# A three-helix minibinder on an ArsR family regulator

The starting design was a 77-residue minibinder whose three helices all touched its target, a DNA-binding ArsR family transcriptional regulator from Methanococcus voltae.

Target sequence: MLKYEKKVEKKRNDEIKDFGELEVEMCQEHPENQVHIQKAIESLPDNEEISEMANYFTALSEPNRLKILFILKNGEYCPCELSSVLKCTKSALSHQLRILRDKNLIKSRKDGKFVYYSIKDSKICEILEKIIKK

Starting binder: DFSGLSDEERWERFLDLFADAFALRMKFKEARRRGDTRAMDAYFAGAAAVMRRALEAQFGNVSEQQLRDFMRRARND

A model of the two together, with the target as the first chain:
Amino acid sequence: MLKYEKKVEKKRNDEIKDFGELEVEMCQEHPENQVHIQKAIESLPDNEEISEMANYFTALSEPNRLKILFILKNGEYCPCELSSVLKCTKSALSHQLRILRDKNLIKSRKDGKFVYYSIKDSKICEILEKIIKK
Amino acid sequence: DFSGLSDEERWERFLDLFADAFALRMKFKEARRRGDTRAMDAYFAGAAAVMRRALEAQFGNVSEQQLRDFMRRARND
Repeated sequence: MLKYEKKVEKKRNDEIKDFGELEVEMCQEHPENQVHIQKAIESLPDNEEISEMANYFTALSEPNRLKILFILKNGEYCPCELSSVLKCTKSALSHQLRILRDKNLIKSRKDGKFVYYSIKDSKICEILEKIIKK
Repeated sequence: DFSGLSDEERWERFLDLFADAFALRMKFKEARRRGDTRAMDAYFAGAAAVMRRALEAQFGNVSEQQLRDFMRRARND
């Protein structure tokens, strides 16, 4: 939500609390067309499919996460290597890696006492290639 | 407008539209840095419109609520 919309929402909250939005028209009566309603329900994508697409967008919206994904597109890297390239603390890096792992975009493997990260969802690589061409 | 496309063609249209929405998001961030709230509003609305079309290319129909939830999650920066 943008600052301007937040101001307008505050002025209207006492009047329309359900939506936080203005100018939403609602039915005063409902037609009982269950077939039409069921068709609309069945036409919607699964919320998990939408969430997967949102994961791509949010993952790319932070500069260090974007850099991590570009680095991992080319191979496996350990956190020490990643923090050196990004010039960030291990704590800041761990936070970003957790976000990427929780979104199912990267995976890890252990090799002795070292941990290596790599791309898990190859679709993100296709997205990265399109972004570069822009 | 996406009728008749194969799954692969739908994915390619999604990728093109997603990249366009991402570019608008970068312009939004630039406008935010300079305090230009009118440009921020325009770039956000544009990104939402393009992202709606991206989701429609991949999934067909997308509800208003699904788009709002998508945009809300995408805003956590």

Helix 1 lay along the target's Glu126 to Lys134 and reached across to Phe57 and Leu60, while helices 2 and 3 covered the target's Ile50, Met53 and Phe57. Every structure and binding effect described here was predicted by computation, not measured. Each mutant was made from, and compared with, the best design so far, called the baseline.

## Helix 1 and the start of helix 3

Q65R replaced a helix 3 glutamine that had no lasting contact with the target. The ranking held level and the baseline stayed. The binder shifted, and its arginine formed a salt bridge with the target's Asp18, to no evident benefit.

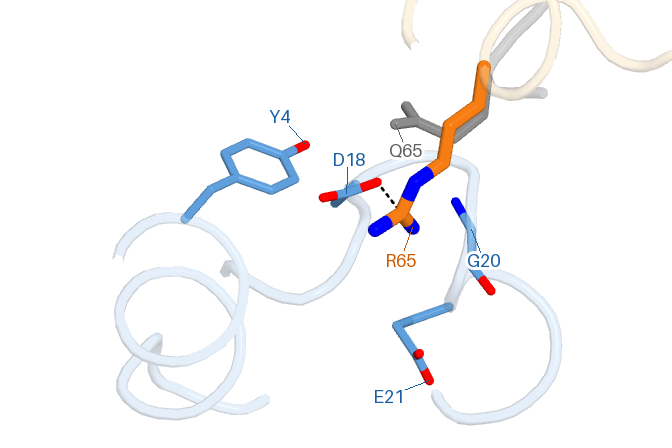
Q65R near the target's Asp18, with the old binder overlaid on the new pose, the old side chain gray, the new one orange and target residues blue. Here and below, any dashes link polar atoms that lie close in one sampled model; the discussion ignores those that don't recur across predictions.

L15E changed a helix 1 leucine that rested against the target's Glu126, Ile127 and Lys130. This mutant ranked worse, and its position on the target could not be modelled reliably. A carboxylate was probably ill suited to a site between a greasy isoleucine and another acid.

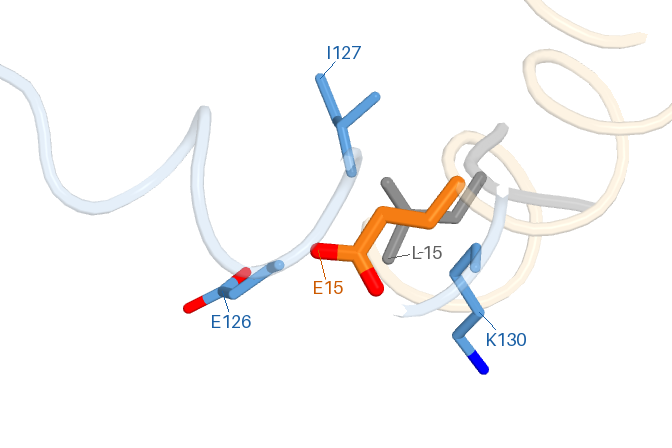
L15E with the target's Glu126, Ile127 and Lys130.

Further along helix 1, R25Y swapped out an arginine lying on the target's Phe57. It ranked better and became the baseline. The tyrosine touched both Phe57 and Ser61, and the binder resettled, bringing its Phe22 to Ser61 and its Asp77 to Thr58. A ring may have suited the aromatic surface better than a flexible, charged chain.

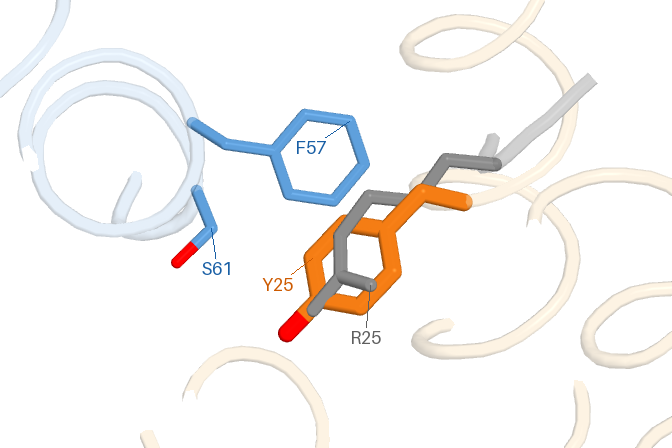
R25Y with the target's Phe57 and Ser61.

## The C-terminus and its surroundings

The binder's terminal Asp77 now touched the target's Thr58, hydrogen-bonded to Ser61 and paired with the target's Arg65. D77S made no real difference to the ranking and was not kept. Serine preserved the first two contacts, suggesting that the salt bridge was dispensable.

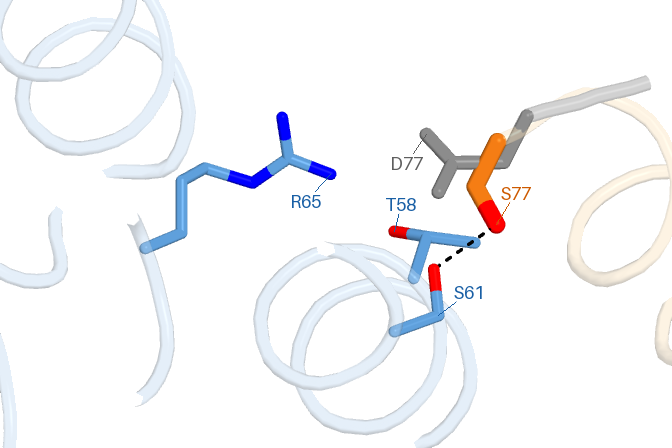
D77S with the target's Thr58, Ser61 and Arg65.

Y25H, G46Y, Q65R and D77N came together. The binder's Tyr25 had been on Phe57 and Ser61, and Asp77 on Thr58, Ser61 and the target's Arg65; its Gly46 and Gln65 had no steady partners. The combination ranked better, and all four were carried forward. In a shifted pose, His25 kept only Phe57, Asn77 kept only Thr58, and the binder's Tyr46 and Arg65 made no steady contact. These contacts did not explain the gain, and no single substitution could be credited.

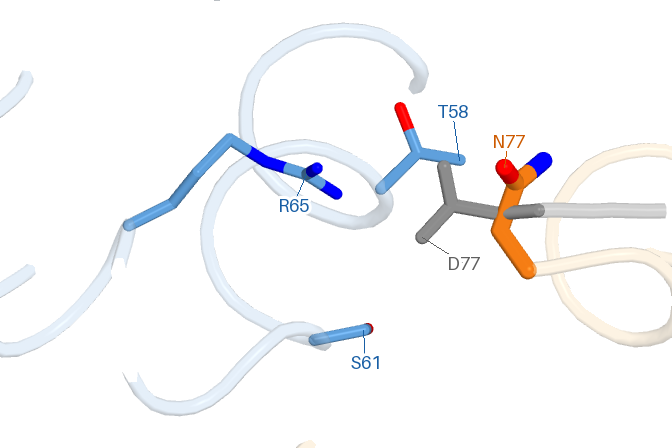
D77N with the target's Thr58, Ser61 and Arg65.

## Around the target's Lys134 and Phe57

D20Y and A74F altered an aspartate paired with the target's Lys134 and an alanine against Phe57. The pair ranked worse. Tyr20 found no partner, Phe74 stayed on Phe57, and the binder's Phe22 lost touch with that ring. Either the missing salt bridge or crowding around Phe57 could have been responsible.

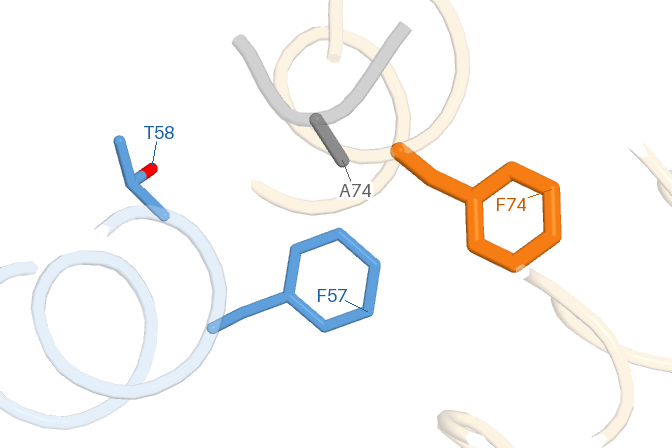
A74F with the target's Phe57 and Thr58.

D20F changed that same Lys134 partner alone. It ranked worse than the baseline. The phenylalanine made no steady target contact, so a useful charge pair had apparently been traded for an idle hydrophobic ring.

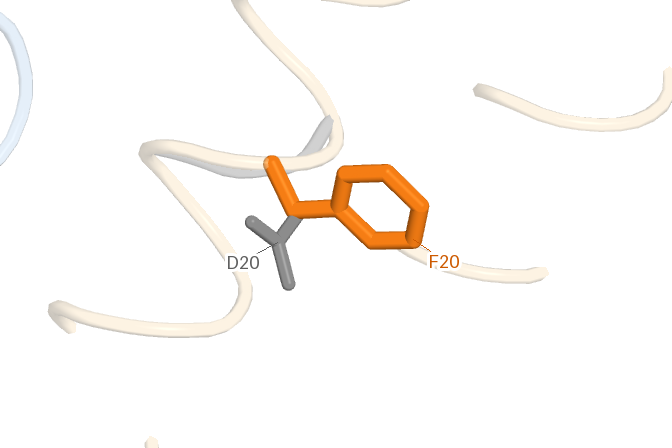
D20F, with the old binder overlaid on the new pose and no target residue close enough to draw.

Another mutant combined D16E, F22W, R73D and N77V. The binder's Asp16 had grazed Lys130 and Lys134, Phe22 had sat against Phe57, Leu60 and Ile131, Arg73 had hydrogen-bonded to Ser51, and Asn77 had touched Thr58. The result was a tie, leaving the baseline in place. Trp22 bonded to the backbone of Leu60 and reached Leu66 but left Phe57. Glu16 and Asp73 only brushed the target, while Val77 added Ser61. Gains and losses may have cancelled.

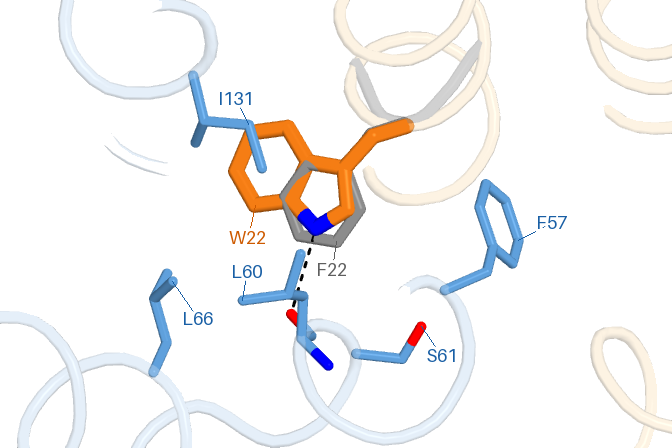
F22W with the target's Phe57, Leu60, Ser61, Leu66 and Ile131, the old binder overlaid on the new pose.

F22H and N77S revisited the ring against Phe57, Leu60 and Ile131 and the terminal residue on Thr58. Together they ranked better and formed the new baseline. His22 kept all three neighbors and added a hydrogen bond to the Leu60 backbone, while Ser77 stayed on Thr58. The binder's Ala21 also met Phe57, and its Met26 met Pro63. A compact ring that both packs and bonds plausibly helped, though histidine was not tested alone.

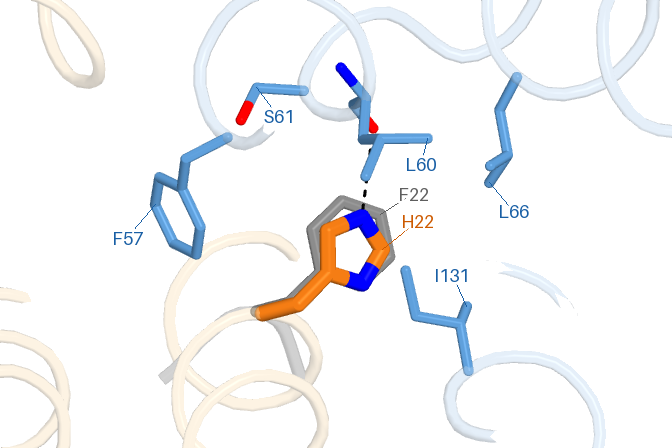
F22H with the target's Phe57, Leu60, Ser61, Leu66 and Ile131.

## The acidic side of helix 1

E12M removed the binder's salt bridge from Glu12 to the target's Lys130. The ranking was essentially unmoved, and the substitution was dropped. Methionine only skimmed the lysine, so this charge pair seemed to matter little.

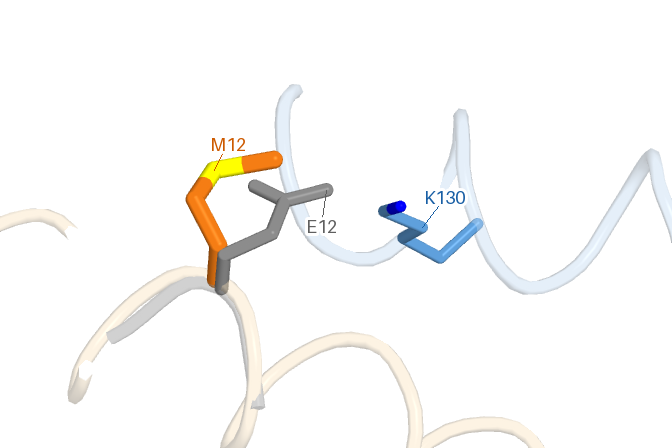
E12M with the target's Lys130.

D16E lengthened a binder acid that by now paired with the target's Lys134. It ranked about the same and was not adopted. Glu16 made only glancing contact with Lys130 and Lys134, which suggested that a firm bridge from this position was optional.

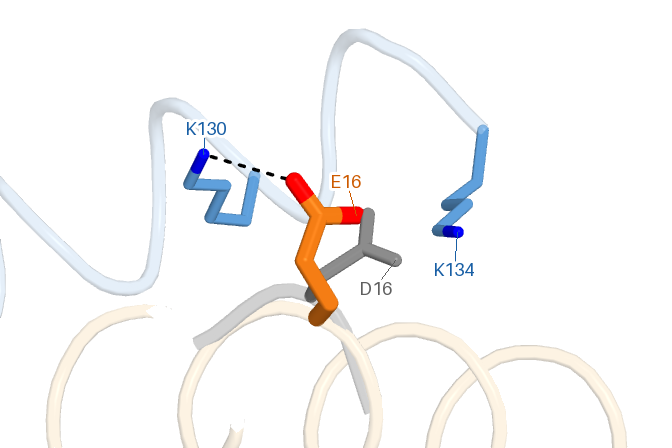
D16E with the target's Lys130 and Lys134.

## Around the target's Met53 and Ser61

L15E was paired with F59Q, changing the leucine on Glu126, Ile127 and Lys130 and a helix 2 phenylalanine on the target's Glu49, Ile50 and Met53. This mutant ranked far worse, and no trustworthy arrangement of the complex emerged. Two hydrophobic contacts had turned polar at once. L15E had already hurt in an earlier baseline, so the share due to F59Q was uncertain.

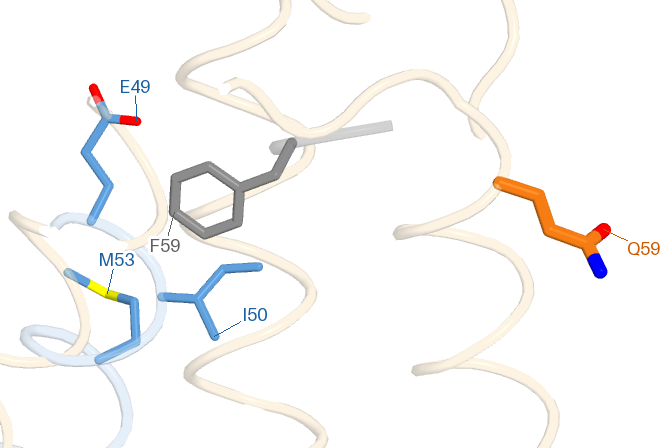
F59Q, laid onto the earlier design's pose, with the target's Glu49, Ile50 and Met53.

D20N, K29E, F59I and R73I touched all three helices. Asp20 had paired with Lys134, Lys29 had bonded to the Ser61 backbone, Phe59 had covered Glu49, Ile50 and Met53, and Arg73 had engaged the target's Asp46 and Ser51. The set ranked worse. Asn20 kept a hydrogen bond to Lys134, but Glu29 lost contact and Ile59 no longer reached Met53. Ile73 lay against Ser51 and Ala54, its backbone bonding to Thr58. Two salt bridges were gone, though the cause could not be isolated.

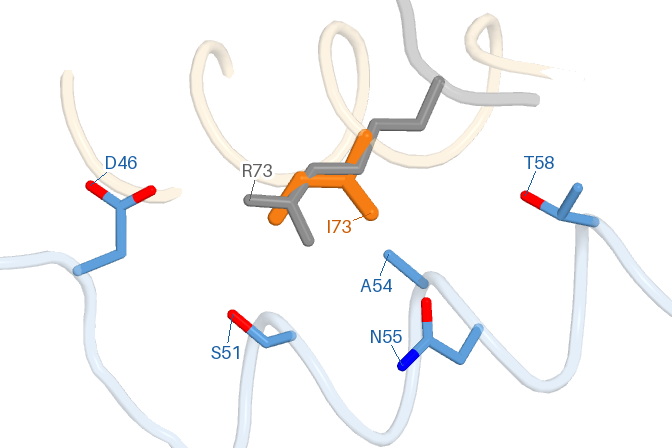
R73I with the target's Asp46, Ser51, Ala54, Asn55 and Thr58.

F14V shortened a helix 1 side chain that leaned on the target's Met53. On its own, it ranked far worse. Valine hardly reached the methionine, and although the binder's Phe18 and Leu55 picked up contact there, they apparently could not replace the ring. The ring may also have supported the binder's own core.

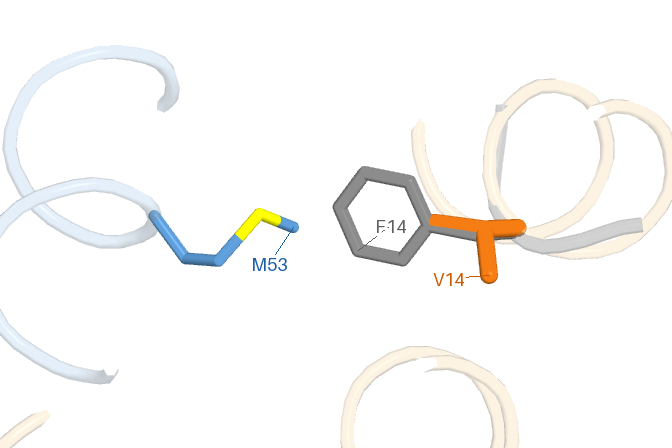
F14V with the target's Met53, the old binder overlaid on the new pose.

M51E and D69N changed a helix 2 methionine on the target's Phe57 and a helix 3 aspartate close to the target's like-charged Asp46. The double mutant ranked far worse. Glu51 still lay on Phe57, Asn69 had no steady partner, and the binder's His22 lost its packing against Leu60. Burying a charge against Phe57 was the likelier cause, although neither substitution was tried separately.

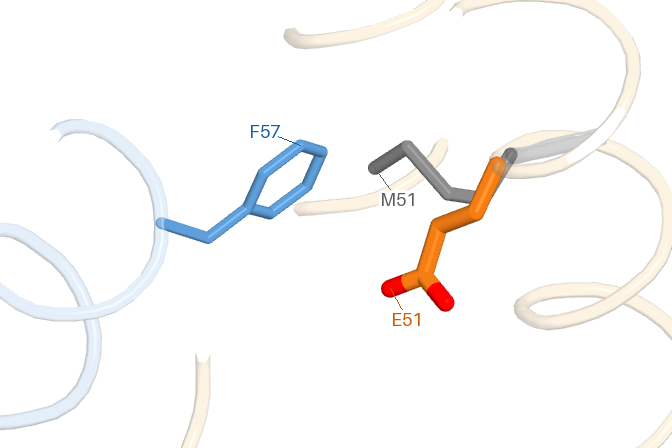
M51E with the target's Phe57, the old binder overlaid on the new pose.

E12K, K29E, F59Y and R65E replaced the binder's partners for Lys130, Ser61, the Glu49–Ile50–Met53 patch and the backbone of Glu42, respectively. Against the baseline, this ranked worse. The pose moved, and Tyr59 kept its patch, but Lys12 and Glu65 lost contact and Glu29 only grazed Ser61. The three charge reversals seemed more suspect than the added hydroxyl.

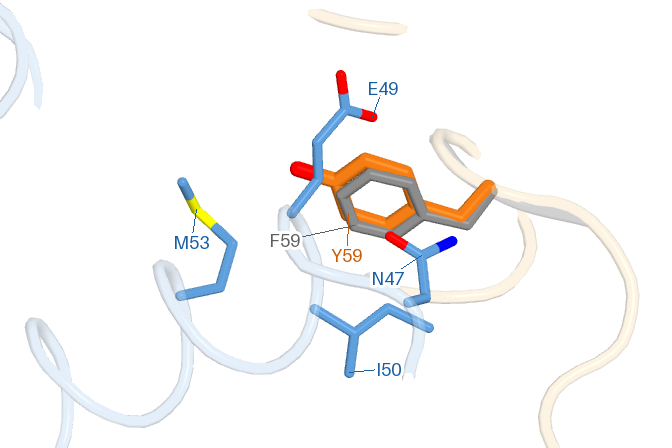
F59Y with the target's Asn47, Glu49, Ile50 and Met53, the old binder overlaid on the new pose.

H22Y and D69Y altered the histidine against Phe57, Leu60 and Ile131 and the aspartate near the target's Asp46. They ranked neither better nor worse and were not kept. Tyr22 reproduced the histidine's contacts, including the Leu60 backbone bond, and Tyr69 settled on Ile50 and Ser51. The lost contacts of the binder's Ala21 and Met26 may have offset this extra packing.

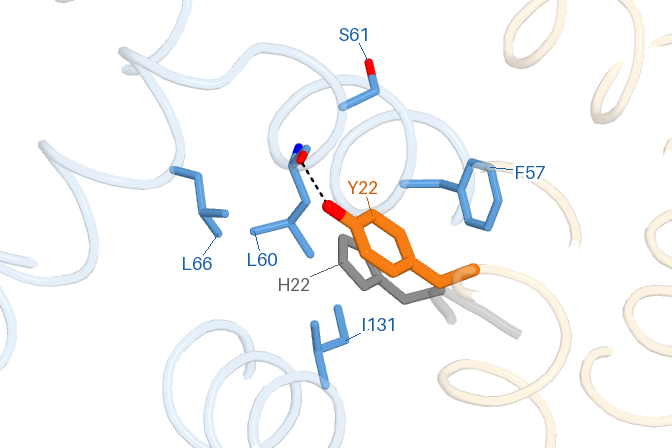
H22Y with the target's Phe57, Leu60, Ser61, Leu66 and Ile131.

## What this target wants

The best design carried F22H, R25H, G46Y, Q65R and D77S. It ranked far better than the start, with a confidently predicted interface.

Final binder: DFSGLSDEERWERFLDLFADAHALHMKFKEARRRGDTRAMDAYFAYAAAVMRRALEAQFGNVSERQLRDFMRRARNS

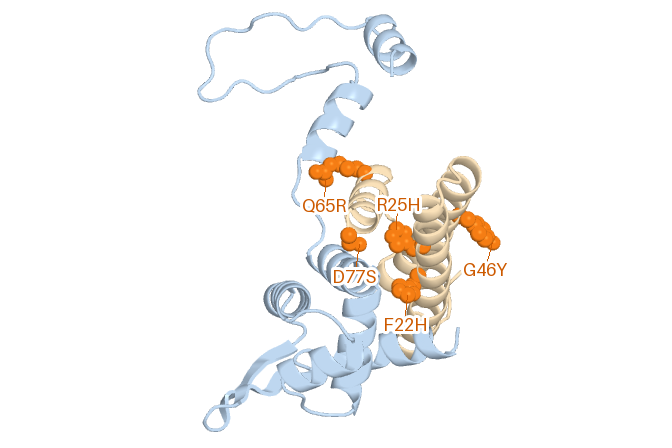
The final complex, with the target pale blue, the binder pale orange and side chains that differ from the start as orange spheres.

The predictions favored a hydrophobic center. The clearest needs were a large side chain like Phe14 on the target's Met53 and a nonpolar one like Leu15 against Ile127. The binder's Met51 on Phe57 and Phe59 on Ile50 and Met53 also looked worth keeping, though that evidence came from combined substitutions. Phe18 and Phe70 packed around Phe57 as well but were never varied.

Beside Phe57, the predictions favored a ring at binder position 25, and at 22 one that could also hydrogen-bond to the Leu60 backbone. At the rim they favored Asp20 facing Lys134 and, less certainly, Lys29 at Ser61, while positions 12, 16 and 77 tolerated change. They argued against putting acids in the hydrophobic center, shrinking Phe14, or replacing Asp20 with an aromatic ring.